# Side-chain swaps in a nanobody against acylphosphatase

How do you grip a protein surface where hydrophobic side chains sit among glutamates and lysines? Covering the hydrophobic ones is favorable, but taking water from their charged neighbors is costly. This helix-and-strand site on acylphosphatase from Candidatus Beckwithbacteria bacterium poses that problem.

Target: MKKHLNITITGRVQGVGFRFFVKSLATKFNLSGFVKNQINGSVYLEIEGDTPNIEEFLVKIKQGPRNAKVQDFKIEEVKIKNFASFEILR

Starting nanobody: EVQLVESGGGLVQPGGSLRLSCTASGMISGFNAFGWYRQAPGNQRELAATIFGRSVPIYADSVKGRFTISRDKNTVYLQMNSLKPEDTAVYYCHLLDLGGGSELARYWGQGTQVTVSS

In silico complex, binder last:
């Protein structure tokens, strides 16, 4: 069953290659959506895909790239938007 | 090295309730997803409900509003209300643990039968 999650990630997550790390994992787990930095220093992403793939993605994303420190996730489930690919946004 | 011990399955009539529990033995050392998959005869195993970390539940659409997942340390519970014949399946406890390394560790229970029949 396909789901859509809106996710805000806090911590030391900007300026550390986090958006590229997110896109790499999303591609690996066949997830679509986007990721972007927010003005308040957090990273915001939306993902769509099968729940088992989302499960692996979320567990892996907690690790982050080398210089990141993921502190918390804020997650909201919303309706499917049918993204065609996964993109990094400005 | 984690073992999952399930309990709480059985036979109930439509509209009935069951509560499943699963306790993980051993050390869960990292960020994890802890919950339940189910497999009906002739079907693939599918997610029923899971908790990410200690606080974020995700449910299959088919069980939303009827099932509630909760967690107390190393034990996860699935409260199943308003059961339907379509909920008949083997329910497997599932733990996906990041651990201290870079590889995910995946654990399954032996499964517990839930049968909803009049």
């Amino acid at each position: 069953m396909k789901k859509h999650l809106n996710i805000t990630i806090t911590g030391r997550v900007q300026g550390v290659g986090f958006r590229f790390f997110v896109k790499s994992l999303a591609t690996k787990f066949n997830l679509s959506g986007f990721v972007k930095n927010q003005i308040n220093g957090s990273v915001y992403l939306e993902i769509e895909g099968d729940t088992p793939n989302i499960e692996e993605f979320l567990v892996k994303i907690k690790q982050g790239p080398r210089n990141a420190k993921v502190q918390d996730f804020k997650i909201e489930e919303v309706k499917i938007k049918n993204f065609a690919s996964f993109e990094i946004l400005r | 090295e984690v073992q999952l011990v399930e309990s709480g399955g059985g036979l109930v009539q439509p509209g009935g309730s069951l509560r499943l529990s699963c306790t993980a033995s051993g050390m869960i050392s990292g960020f994890n997803a802890f919950g339940w998959y189910r497999q009906a005869p002739g079907n693939q195993r599918e997610l029923a409900a899971t908790i990410f970390g200690r606080s974020v539940p995700i449910y299959a659409d088919s069980v939303k509003g009827r099932f509630t997942i909760s967690r107390d340390k190393n034990t996860v519970y699935l409260q199943m209300n308003s059961l339907k014949p379509e909920d008949t399946a083997v329910y497997y406890c599932h733990l996906l643990d990041l651990g201290g390394g870079s590889e995910l560790a995946r654990y399954w229970g032996q499964g517990t039968q839930v049968t909803v029949s009049s």

Every structure and outcome here is a computational prediction, with no experimental measurement behind it. Numbering is sequential along each chain, not an antibody scheme. Each trial modifies the best design so far, the incumbent, and its swaps carry forward only if it ranks higher.

## Asn32 to Trp, Phe52 to Lys

Swapping Asn32 to Trp in CDR1 and Phe52 to Lys in CDR2 ranks far lower. Asn32 has no steady partner, while Phe52 rests against target Glu55. The variant cannot be placed reliably, and this trial cannot separate the swaps.

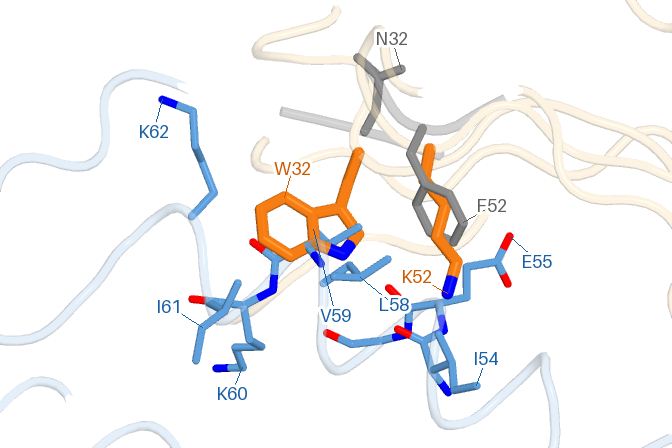
Asn32 to Trp and Phe52 to Lys overlaid on the earlier pose, with old side chains gray, new ones orange and target residues, including Glu55 and Val59, blue. Here and below, any dashes link polar atoms that lie close in one sampled model; the text counts only contacts that most of the models share.

## Phe52 to Lys

Phe52 to Lys alone is predicted to bind far worse, again without a dependable pose. Lysine could in principle pair with target Glu55, but a flexible, charged chain probably cannot replace the ring's packing surface.

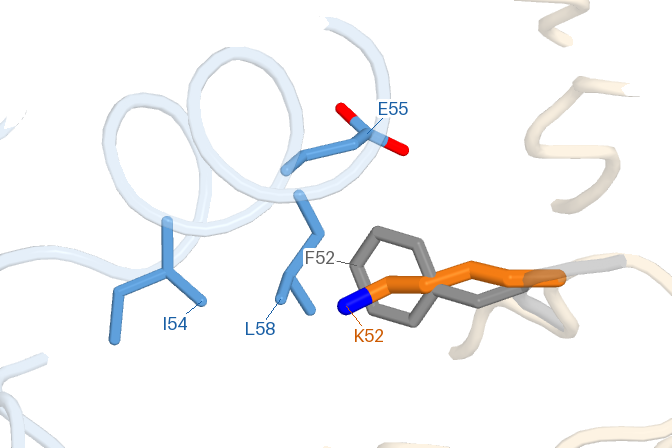
Phe52 to Lys overlaid on the earlier pose near target Ile54, Glu55 and Leu58.

## Leu98 to Gly

In CDR3, Leu98 to Gly outperforms the incumbent in silico and is kept. Leucine's contact with target Val59 gives way to a backbone hydrogen bond with Gln63, and binder Ala60 now meets target Met1. Glycine may let the loop's backbone approach the helix more easily.

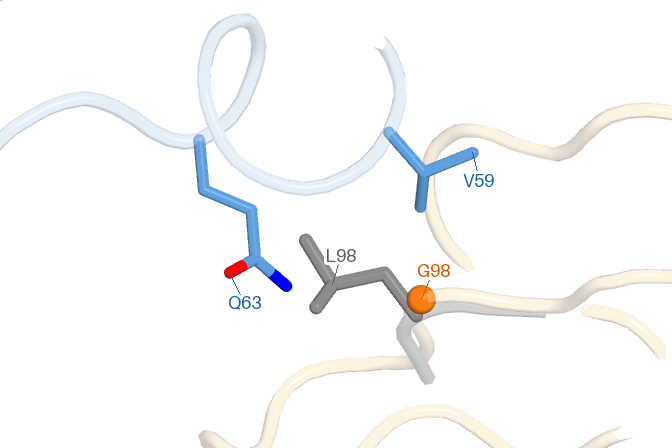
Leu98 to Gly beside target Val59 and Gln63.

## Leu96 to Gly

Leu96 to Gly, also in CDR3, is predicted to destabilize the complex severely. Leucine covers target Glu55, Glu56 and Val59, and without it no convincing pose emerges. Removing it probably leaves a gap against the helix.

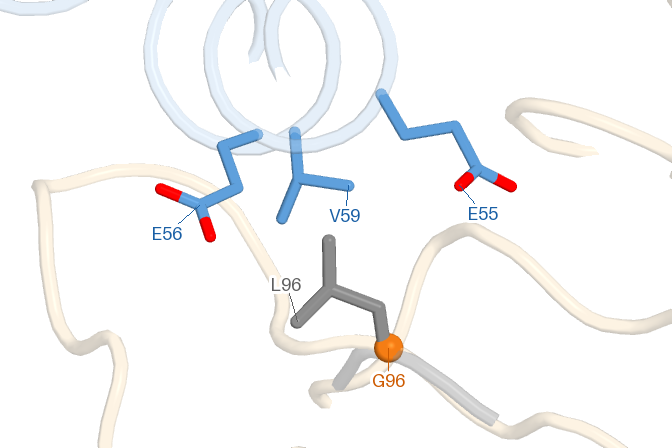
Leu96 to Gly overlaid on the earlier pose near target Glu55, Glu56 and Val59.

## Gly98 to Thr

Gly98 to Thr ranks far lower. Glycine's backbone bonds to target Gln63, whereas the variant's placement is uncertain. Threonine branches close to the backbone and may resist the loop shape needed here.

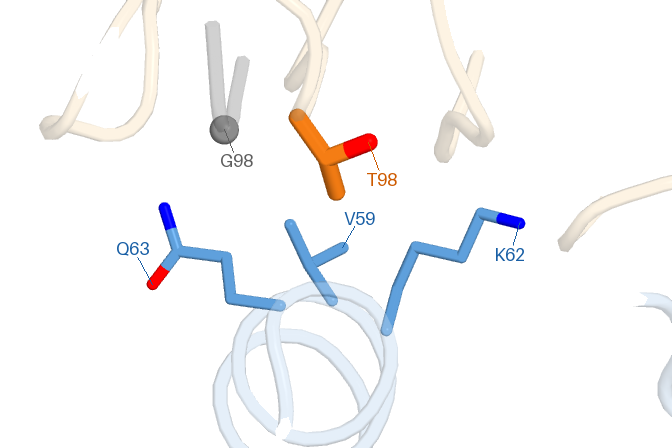
Gly98 to Thr near target Val59, Lys62 and Gln63.

## Phe52 to Leu, Arg106 to Asp

Together, Phe52 to Leu and Arg106 to Asp are expected to hurt badly. The incumbent's ring lies against target Glu55 and Leu58, and its CDR3 arginine pairs with Glu56. The variant has no reliable pose, which could reflect reduced packing, repulsion between acids, or both.

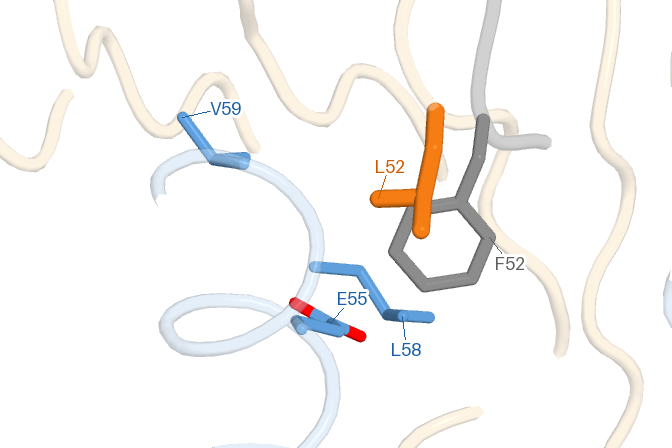
Phe52 to Leu near target Glu55, Leu58 and Val59.

## Pro57 to Thr, Glu103 to Gln

With Pro57 to Thr in CDR2 and Glu103 to Gln in CDR3, the design ranks higher and becomes the incumbent. Glu103 only grazes target Lys60, and neither Pro57 nor either replacement holds a steady contact. The contacts do not explain this gain.

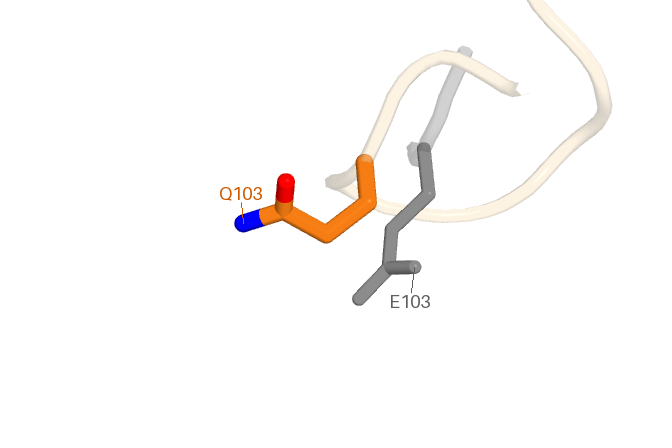
Glu103 to Gln, with no target residue close enough to draw.

## Ile58 to Trp, Leu96 to Arg

Combining Ile58 to Trp in CDR2 with Leu96 to Arg underperforms heavily in silico. Ile58 leans on target Lys3 and Leu96 on the helix, but the variant cannot be positioned with confidence. Excess bulk or a buried charge could be responsible.

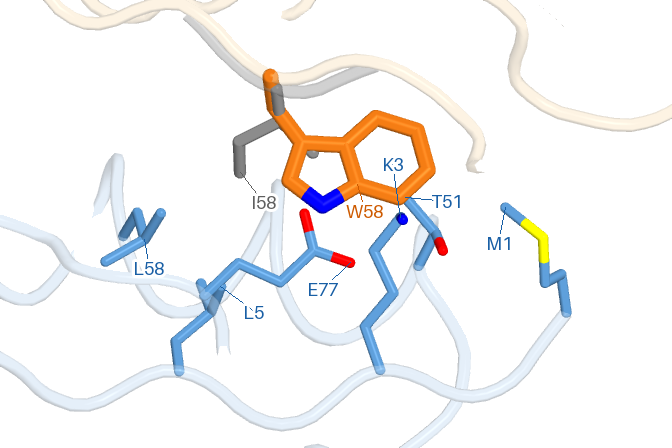
Ile58 to Trp overlaid on the earlier pose near target Lys3, Leu5, Thr51 and Glu77.

## Ala33 to Val, Gly98 to Arg

Ala33 to Val in CDR1, paired with Gly98 to Arg, is predicted to bind worse. Valine contacts target Glu55 and Val59 more fully, but arginine trades the backbone bond to Gln63 for packing. Binder Phe31 also loses target Val59, and binder Gly101 its bond to Lys60, suggesting that added bulk displaces neighbors.

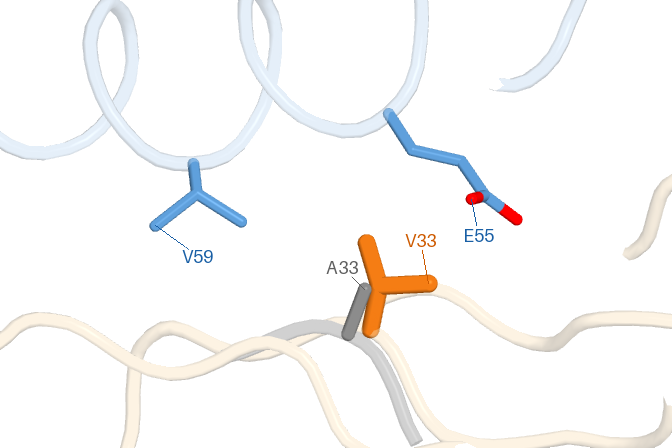
Ala33 to Val beside target Glu55 and Val59.

## Arg106 to Ser

Arg106 to Ser leaves the ranking about level, so arginine stays. The salt bridge to target Glu56 disappears and serine finds no steady partner. That bridge apparently contributes little, as is common where water competes for charges.

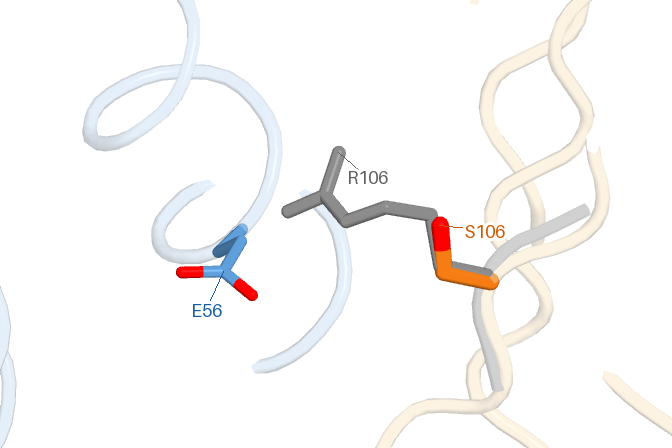
Arg106 to Ser beside target Glu56.

## Phe52 to Tyr, Leu96 to Tyr

Swapping both Phe52 and Leu96 to Tyr is predicted to destabilize the complex greatly. Between them, the originals cover target Glu55, Glu56, Leu58 and Val59; the variant yields no trustworthy pose. This patch may lack room for an extra hydroxyl, a larger side chain, or both.

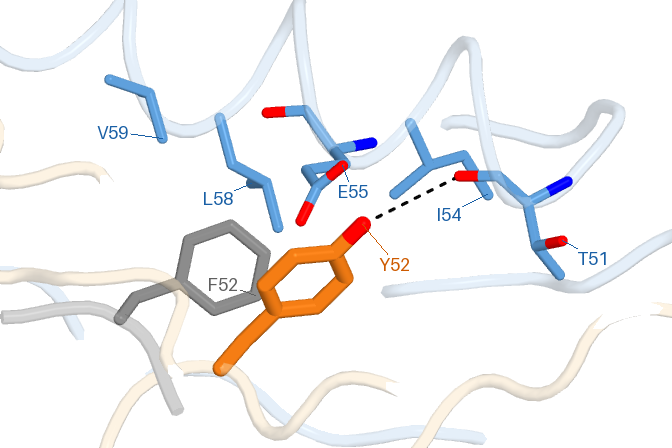
Phe52 to Tyr near target Glu55, Leu58 and Val59.

## Val56 to Phe

Val56 to Phe in CDR2 ranks about the same and is not kept. The ring retains target Ile75 and reaches Leu5, while binder Gly101 shifts its backbone bond from target Lys60 to Gln63. There seems to be room here, but little reward for filling it.

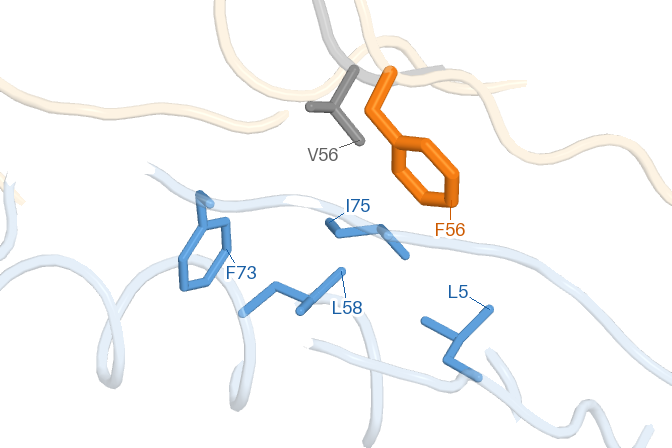
Val56 to Phe near target Leu5, Phe73 and Ile75.

## Phe31 to Tyr, Tyr59 to Phe

Predicted binding is essentially unchanged by Phe31 to Tyr in CDR1 with Tyr59 to Phe in CDR2, and the incumbent stands. Tyr31 keeps target Lys62 but exchanges Val59 and Phe73 for Gln63. Binder position 59 still bonds to target Lys3 through its backbone, which needs no hydroxyl.

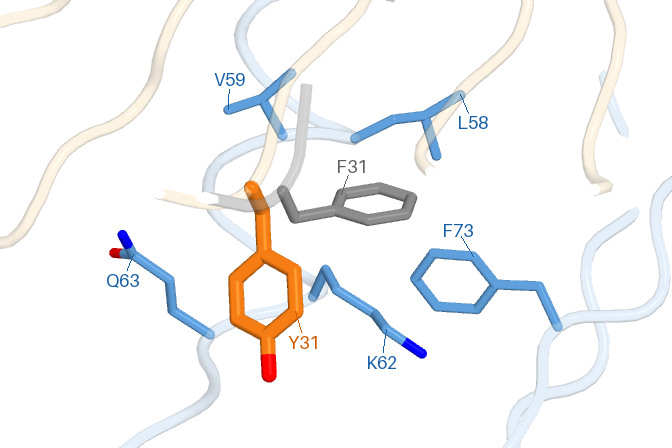
Phe31 to Tyr near target Val59, Lys62, Gln63 and Phe73.

## Ile58 to Leu

Ile58 to Leu is predicted to stabilize the complex and carries forward. Both isomers touch target Lys3, but binder Phe52 and Val56 now reach target Phe73, and binder Gly101 gains a backbone bond to Gln63. Moving the branch point outward may let CDR2 settle more snugly.

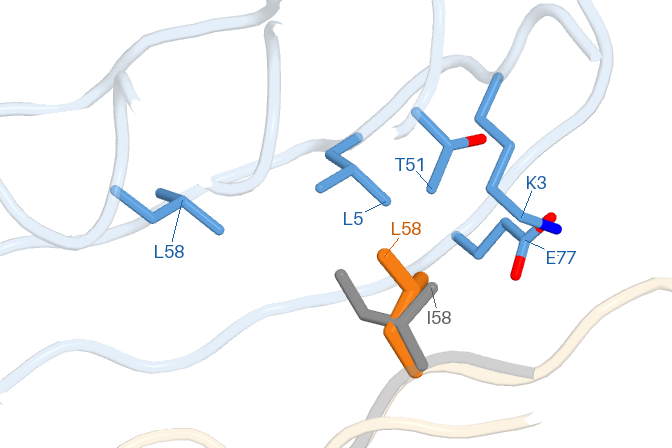
Ile58 to Leu near target Lys3, Leu5 and Thr51.

## Leu58 to Phe

Taking binder Leu58 to Phe ranks far lower. The ring adds target Leu5, Thr51 and Glu77 to its Lys3 contact, and CDR3 gains backbone bonds to Gln63, yet binder Val56 loses target Phe73. The extra contacts may reflect crowding.

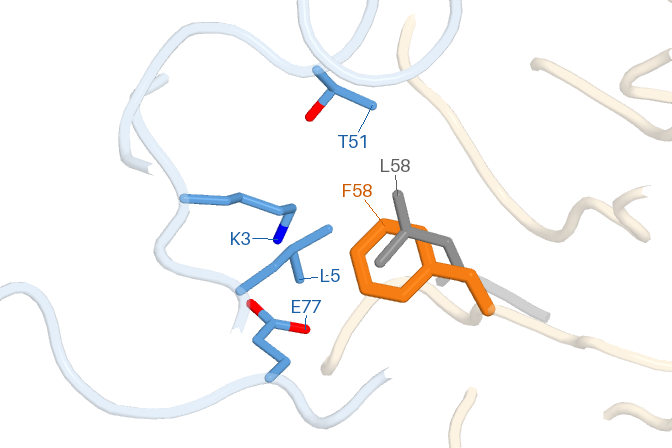
Leu58 to Phe among target Lys3, Leu5, Thr51 and Glu77.

## Gly100 to Tyr, Ser102 to Asp

The CDR3 swaps Gly100 to Tyr and Ser102 to Asp are expected to help, and both are kept. Gly100 has no steady partner and Ser102 only brushes target Lys60. Their replacements also touch lightly: tyrosine at target Lys60 and Gln63, aspartate at Lys28 and Lys60.

Nearby, binder Gly98 gains backbone bonds to target Lys60 and Gln63, and Gly99 to Gln63, while binder Gly101 loses Gln63 and Leu104 loses Val59. A reseated loop or an acid near lysines could explain the gain, but neither swap is isolated.

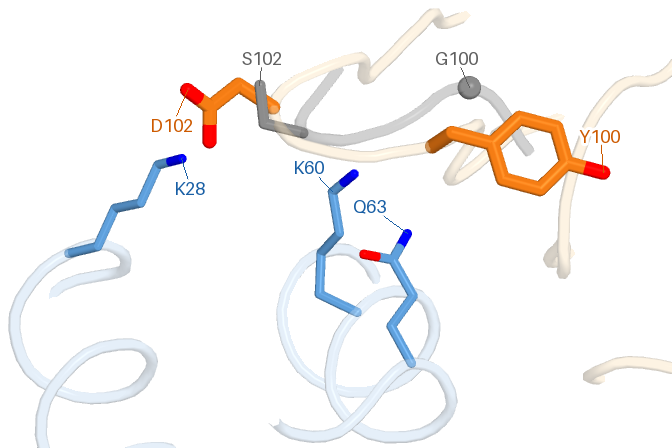
Gly100 to Tyr and Ser102 to Asp near target Lys28, Lys60 and Gln63.

## Ala33 to Gly, Gly98 to Glu

Ala33 to Gly with Gly98 to Glu underperforms in silico. Position 33 loses its faint touch on target Glu55. Glutamate hydrogen-bonds to target Gln63, but the backbone bonds of binder Gly98, Gly99 and Gln103 are lost, suggesting a disturbed loop.

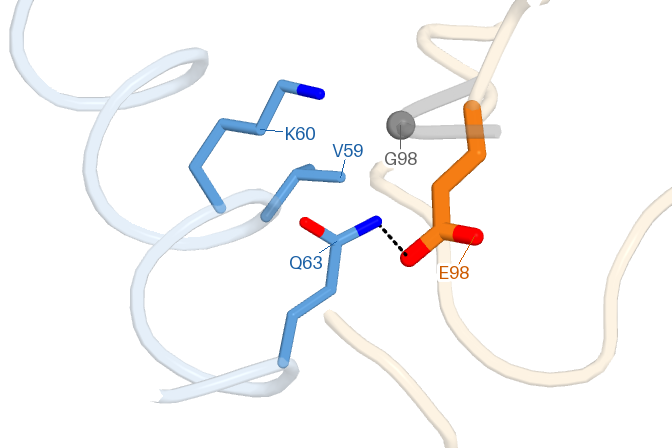
Gly98 to Glu near target Val59, Lys60 and Gln63.

## Phe31 to Trp

Phe31 to Trp is predicted to bind worse. Tryptophan retains target Val59, Lys62 and Phe73 and adds hydrogen bonding to the helix backbone. However, binder Val56, Gly99 and Arg106 lose contacts with target Phe73, Gln63 and Pro52, respectively. The larger ring may shift the nanobody.

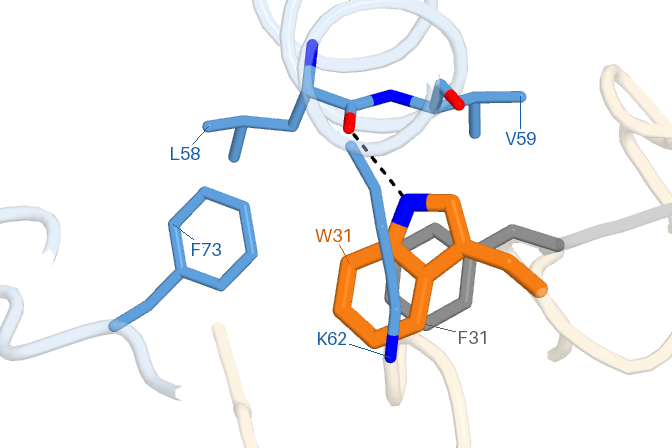
Phe31 to Trp near target Leu58, Val59, Lys62 and Phe73.

## What this target wants

The best design carries Pro57 to Thr, Ile58 to Leu, Leu98 to Gly, Gly100 to Tyr, Ser102 to Asp and Glu103 to Gln. It ranks far higher than the start, with a confidently predicted interface.

Final nanobody: EVQLVESGGGLVQPGGSLRLSCTASGMISGFNAFGWYRQAPGNQRELAATIFGRSVTLYADSVKGRFTISRDKNTVYLQMNSLKPEDTAVYYCHLLDGGYGDQLARYWGQGTQVTVSS

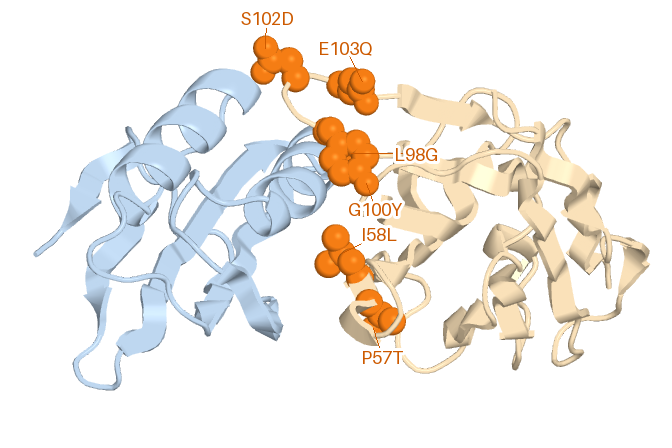
The final complex, with the target pale blue, the binder pale orange and changed side chains as orange spheres.

The predictions favor hydrophobic Phe52 and Leu96 on the binder, set against the target helix around Glu55 and Val59. Every trial replacing either ranks far lower, though only Lys52 and Gly96 are tested alone. Alongside them, the predictions favor leucine at binder position 58 against target Lys3, and glycine at 98, within a CDR3 whose backbone bonds to target Lys60 and Gln63.

The binder appears tolerant of phenylalanine at 56 and serine at 106. The predictions argue against aromatic bulk at 58, tryptophan at 31 and side chains at 98. Judge an added contact by what happens around it, since several lower-ranking variants gain contacts locally while losing others across the interface.